A minibinder against an actinomycete ferric siderophore reductase domain protein

The target was a ferric siderophore reductase C-terminal domain-containing protein from Actinomycetes. Its site combined a largely nonpolar patch of helical surface with neighbouring strands and charged loops.

Target sequence: MTDGTSPVWTPLPHGPRWQLTEGDPPASEAGRWLAADRLADPAGEELSTLLERERTSSGHRTGHATALTLMAVYAGWVTAAAVLHWALYDEVPDLRSGNVLVRPAAHGIGGVRVRRARLLVPRAGEDSVRLLHRTVLDGHLLPIADALHRRTRAGARQLSGGIAHGCATALCAYGAEVDLLAARWRQFVDTAPGGLAALGEVARVRRAPDGPERLVYLRNTCCLYYTSAEAVRCASCCLTGREDRLRAYARPE

Starting minibinder, 63 residues: MVLKELLSEEGIEILKKELPGFTEEEIRQDVEDIYAFMSHFHGWRRSLKAGLEFIIEVMEDLK

Backbone model:
């Protein structure tokens, strides 16, 4: 935040990874960051960089498996703040790809910055969830999914499944307000472009019989991670039966 | 690798050494937050070493 007297958006009550960093990185670090809108170019070096980091980190055998895994991780990172601010406060930070920088890391990205910290205002007749869709889906993730499809031949429905998974990730990880966040997820997904509602579901589990519920995501599309060098199914994996996934999510960590 | 391994004495001592700009309380909180967010994805969790390297890589930009 460049304004020291009042933040542009309501501060999130949990940890610094949910807080957005404003501004371009220092010149000495500029080469470590990619402009997110460059990822919509299927032939671009920026997309190559993210794909190579995910491929080498996980040992994917194909470009399309790399793309499917990357899509979900990327979507989670770049939407986390916007989805949480929207779900908790009806605020939509400007996370359109033209306003976002991402830092490549093992397994996709490891950092997100905004060029300008600002909240978007709904158009006439637009409610906050449609503004969120236009900001993070139409204005960010859907063009990148199209680029990944064109670049790697990954299936469009499977890429959209990664988007849905990523958008649910912060709500599932938040660890509080479970009833509110489950209801806000239904609001988000039911009218989202890309048919996201059919691509998975948020479910509830408890790790202890009298413990708090937590939200978990169950995919209806495969990310192909199990074909990587690690060769395990992701926790959300549609190839695993629903009850087995819920049991796995309920185990202590 | 699971959360308690990252938060072990060994894990915390490595993170403190590699992230000298953070207090132990900040490290523990950020590890928990990153783990909750990334626990659905298995690649970084394949070993304690991989997990620590990823945590360090993420946290270096939070300074």

Every structure and binding effect described here was computed, not measured. The binder met the target through its third helix, its fourth helix and the loop between them. All mutations were in the binder, and each variant was compared with the parent, meaning the best design up to that point.

1. The first variant combined I34E and F54S. Ile34, in helix 3, rested against target Arg17, while Phe54, in helix 4, grazed target Trp77, Ala105, Ala106 and Ile109. The pair was expected to reduce affinity. Glu34 formed a salt bridge with Arg17, but Ser54 only brushed target His107, and binder Val58 lost Trp77. The new charge pair probably could not make up for the missing ring.

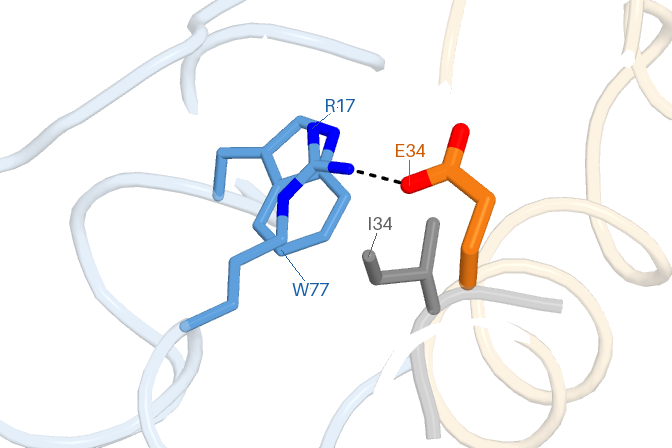
I34E beside target Arg17 and Trp77, with the old side chain gray, the new one orange and target residues blue. Only one of the repeated predictions is pictured each time, with dashes for its possible hydrogen bonds; the description keeps to bonds found in a majority of the models.

2. I34W and F37S both altered helix 3. Ile34 touched target Arg17, and Phe37 sat in a pocket lined by target Arg17, Trp18, Gly76, Trp77, Ala80, Thr169 and Ala170. This variant was expected to be a much weaker binder. It could not be placed reliably on the target. Serine may have left the pocket empty, although the bulky tryptophan could also have interfered.

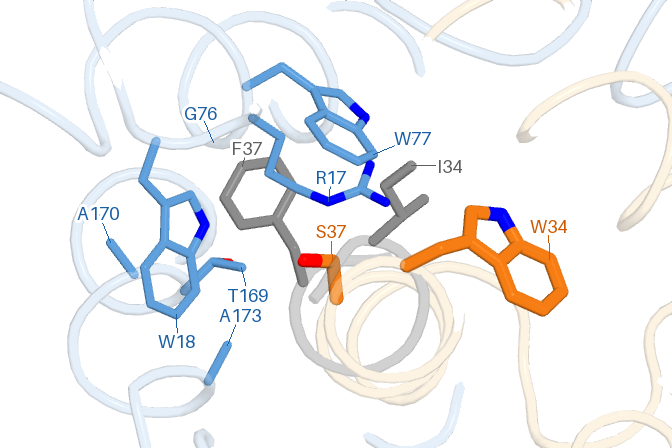
F37S and I34W with target Arg17, Trp18, Trp77 and Thr169.

3. W44T replaced a loop tryptophan lying against target His107. D61E lengthened a helix 4 aspartate that touched target Trp33 and paired with Arg32 and Arg103. The modelled interface deteriorated. The Thr44 backbone bonded to target Glu230, and Glu61 switched its salt bridge to target Arg113. These new partners apparently did not compensate for the old ones.

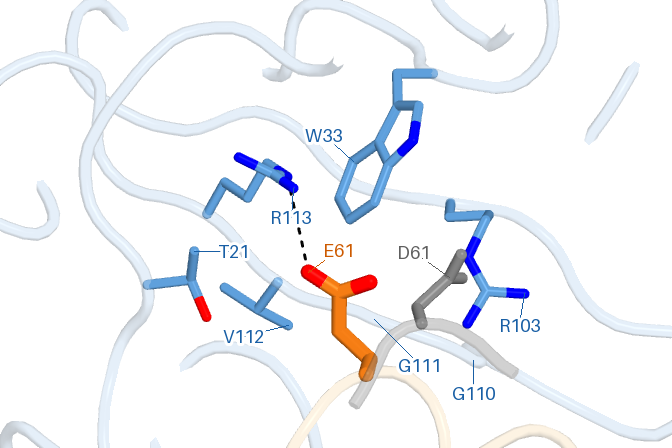
D61E among target Trp33, Arg103 and Arg113.

4. F37L changed the pocket phenylalanine, and K49A removed a helix 4 lysine with no lasting target contact. Together they were predicted to be damaging. Leu37 still reached target Trp77, Ala80, Thr169 and Ala170, but missed Arg17, Trp18 and Gly76. This suggested that the pocket needed the breadth of a ring as well as a hydrophobic surface.

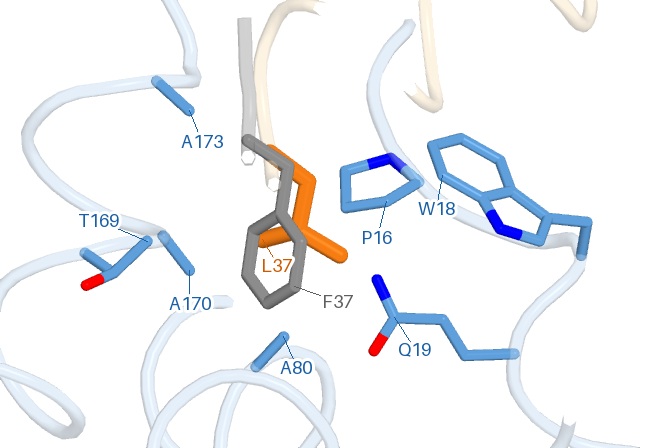
F37L with target Trp18, Ala80, Thr169 and Ala170.

5. D30E and F37V came next, at a helix 3 aspartate that skimmed target Pro16 and at the pocket phenylalanine. The variant was expected to be a weaker binder. Glu30 stayed at the margin, and Val37 retained only target Trp18 and Thr169. A short, branched side chain probably could not reach across the pocket.

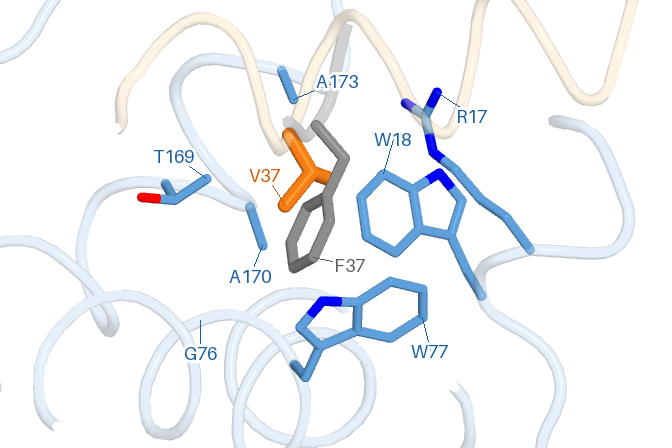
F37V with target Trp18, Trp77 and Thr169.

6. L3E changed a helix 1 leucine that grazed target Glu253, and F54I replaced the ring lying loosely beside target Trp77 and Ala105. The mutations were expected to reduce affinity. Glu3 remained peripheral, while Ile54 settled against target His107 and binder Trp44 lost its packing there. That exchange may have been unfavourable, as may placing one glutamate near another.

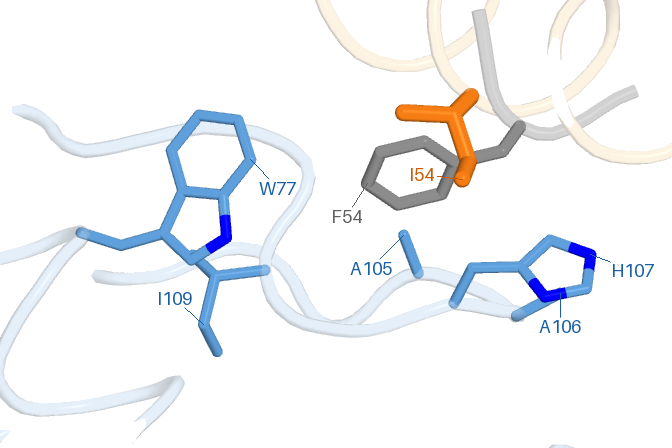
F54I near target Trp77, Ala105 and His107.

7. F37A was joined by F41M. Phe37 occupied the pocket, and Phe41, in the loop, lay against target Ala72, Val73 and His165. The combination was predicted to be severely damaging. No dependable bound arrangement emerged. Removing both rings plausibly stripped out the hydrophobic centre of the interface, though their separate contributions were unresolved.

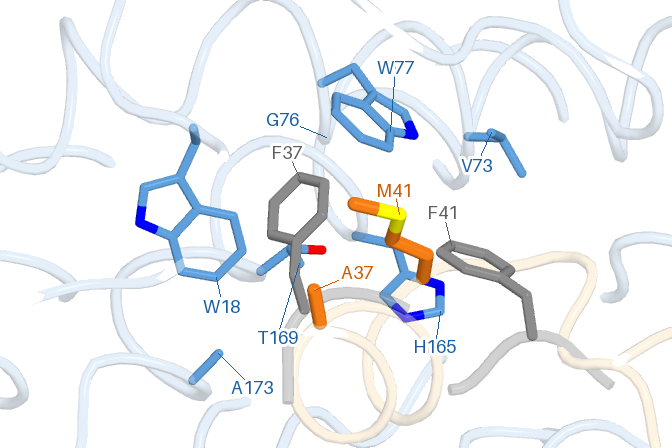
F37A and F41M with target Trp18, Val73, Trp77 and His165.

8. A36L enlarged a helix 3 alanine just within reach of target Ala173. V58D put a charge where a helix 4 valine met target Trp77 and Gly110. The modelled interface deteriorated. Leu36 leaned on Ala173 and Asp58 paired with target Arg17, but the valine's packing vanished, and binder Tyr35 lost target Glu253. A carboxylate was probably a poor fit beside the tryptophan.

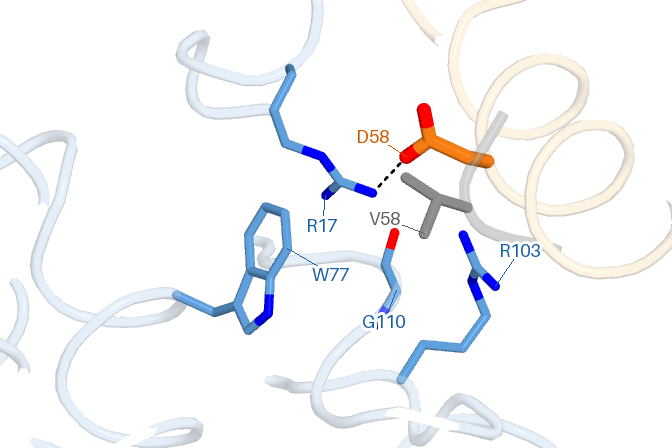
V58D with target Arg17, Trp77 and Gly110.

9. D30W and H40Q changed lightly engaged positions in helix 3. Asp30 skimmed target Pro16, and His40 brushed target His165, Cys172, Ala235 and Tyr249. The pair was expected to enhance affinity, and this variant became the parent. Trp30 lay against target Pro16 and Arg17, while Gln40 hydrogen-bonded to target His165 and Thr169. The broad ring, the flexible amide or both could have helped by turning near misses into contacts.

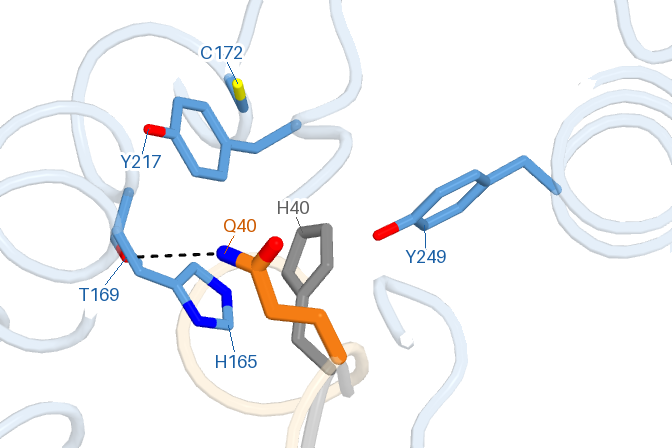
H40Q beside target His165, Thr169 and Cys172.

10. K4H and Y35L both lay near target Glu253, which Lys4 in helix 1 grazed and Tyr35 in helix 3 held through packing and a hydrogen bond. The variant was expected to be a far weaker binder. His4 bonded to the Glu253 backbone, but Leu35 made no stable contact, and binder Phe37 lost target Ala80 and Ala170. The tyrosine may have helped keep its helix seated.

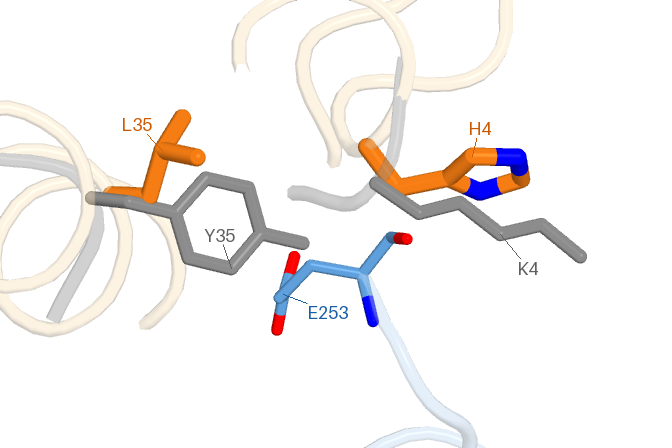
K4H and Y35L with target Glu253.

11. V2T changed a valine near the binder's N-terminus that touched target Glu253. H42P replaced a loop histidine that contacted target Tyr225, Val232 and Cys234 and bonded to the Arg233 backbone. The mutations were predicted to be advantageous, and both were carried forward. Thr2 had no regular partner. Pro42 kept Tyr225 and Cys234 and added a backbone hydrogen bond to target His107, while binder Gln40 packed against target Thr169. Other hydrogen bonds disappeared, so the contacts gave no clear explanation; proline may have stiffened the loop.

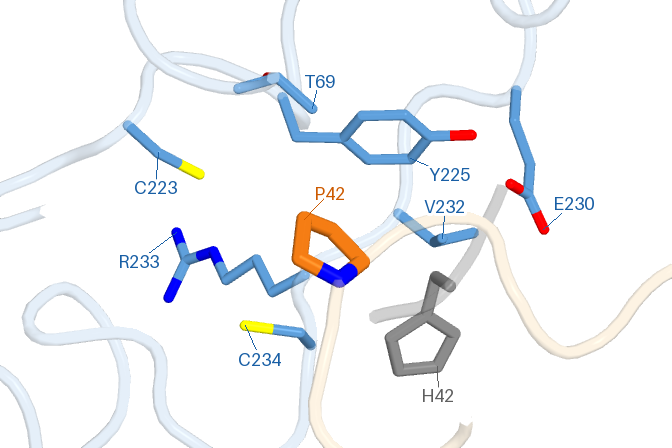
H42P with target Tyr225, Val232, Arg233 and Cys234.

12. W30L replaced the tryptophan now resting on target Arg17 and Trp18, and V58I enlarged the valine against target Trp77 and Gly110. These were expected to reduce affinity. Ile58 kept its partners and added Trp18, but Leu30 scarcely reached the target. Losing the broad indole surface seemed the likelier cause.

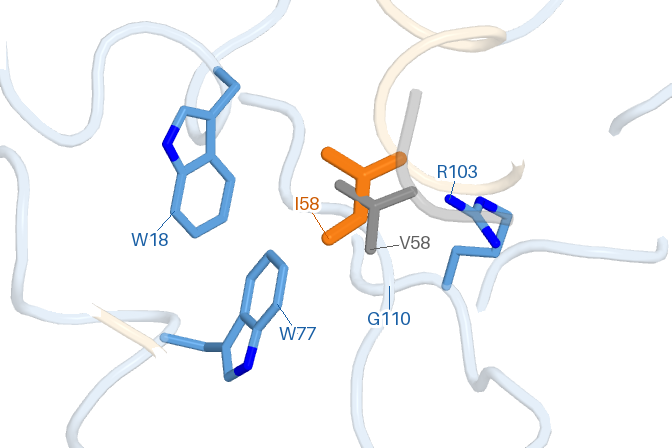
V58I with target Trp18, Trp77 and Gly110.

13. F54Y added a hydroxyl to a ring now lying on target Ala105. D61T removed the charge that paired with target Arg32 and Arg103 but also sat near target Glu29. The modelled interface improved, making this the new parent. Tyr54 hydrogen-bonded to target Trp77 and the Ile109 backbone, and nestled against Ala106, His107 and Gly110. Thr61 gave up the salt bridges but still touched target Trp33 and Arg103. The hydroxyl probably anchored the ring, and relief of charge repulsion may also have contributed.

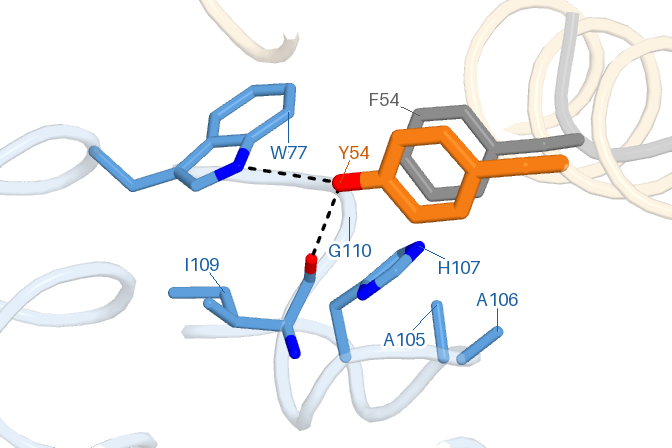
F54Y among target Trp77, His107, Ile109 and Gly110.

14. A36K changed the alanine bordering target Ala173, and F37Y added a hydroxyl to the ring then contacting target Trp18, Gly76, Trp77 and Thr169. The variant was expected to be a weaker binder. Lys36 remained marginal, while Tyr37 hydrogen-bonded to the backbones of Gly76 and Trp77. The contacts did not explain the decline, though burying a hydroxyl may have cost more than those bonds returned.

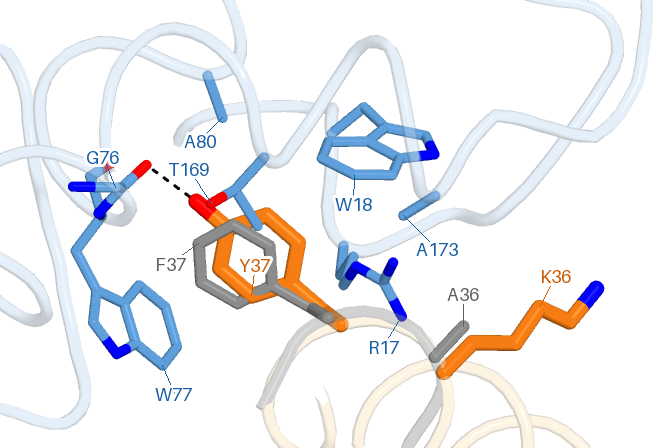
F37Y and A36K with target Gly76, Trp77, Thr169 and Ala173.

15. L3F altered the leucine at the edge of target Glu253, and F37V again replaced the pocket ring. The modelled interface deteriorated sharply. Phe3 found no stable partner, Val37 touched only target Trp18, and binder Tyr35 and Tyr54 both lost some packing. As in variant 5, an underfilled pocket was the likely problem.

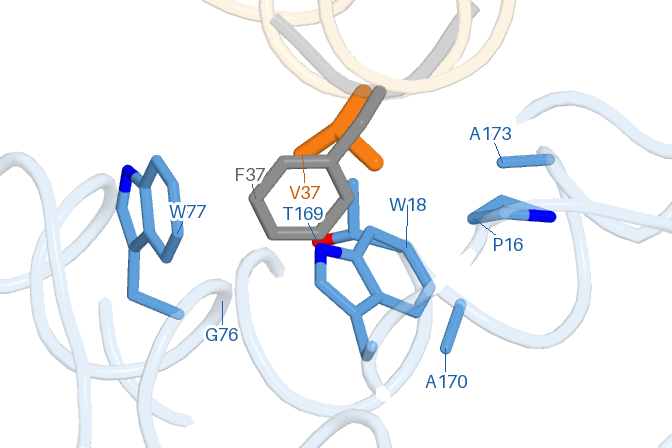
F37V with target Trp18, Gly76, Trp77 and Thr169.

16. P42E and R45M both lay in the loop, where Pro42 touched target Tyr225 and Cys234, and Arg45 bonded to the backbone of target Arg233. They were predicted to be damaging. Glu42 contacted target Cys234 and Ala235 but no longer Tyr225, and Met45 made no lasting contact. A looser loop or the lost arginine bond could have been responsible.

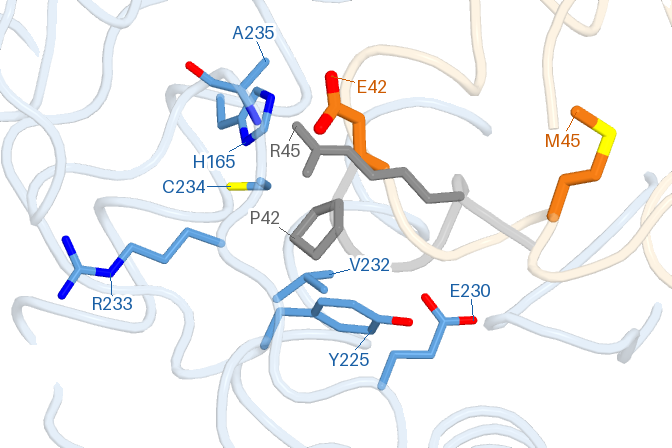
P42E and R45M with target Tyr225, Arg233, Cys234 and Ala235.

The best design was variant 13, carrying V2T, D30W, H40Q, H42P, F54Y and D61T. Its interface was modelled with confidence, and it was expected to be a much stronger binder than the starting design.

Final sequence: MTLKELLSEEGIEILKKELPGFTEEEIRQWVEDIYAFMSQFPGWRRSLKAGLEYIIEVMETLK

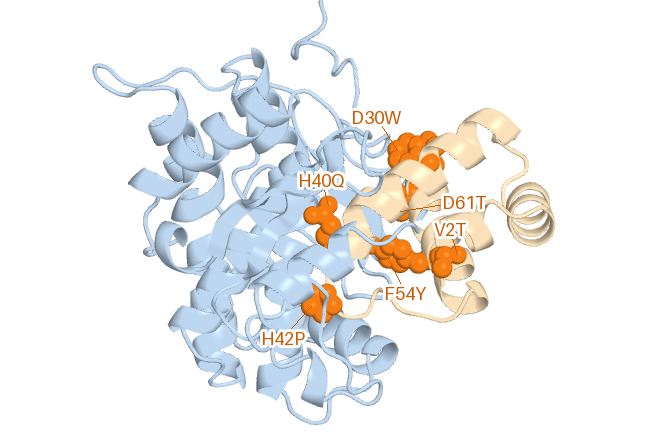
The final complex, with the target pale blue, the binder pale orange and side chains that differ from the start as orange spheres.

The predictions favored a binder centred on Phe37, filling the pocket between target Trp18, Trp77 and Thr169, with Phe41 and a nonpolar residue at 58 packing nearby. Around that core they favored a broad ring at 30 against target Arg17, and tyrosines at 35 and 54 that could both pack and hydrogen-bond. The preferred design also had an amide at 40, proline at 42 and neutral threonine at 61, and retained Trp44 and Arg45. Because mutations came in pairs, each preference remained an inference. The predictions argued against shrinking the side chain at 37 or adding a hydroxyl to it, against removing the rings at 30, 35 or 54, and against trading hydrophobic packing for a salt bridge.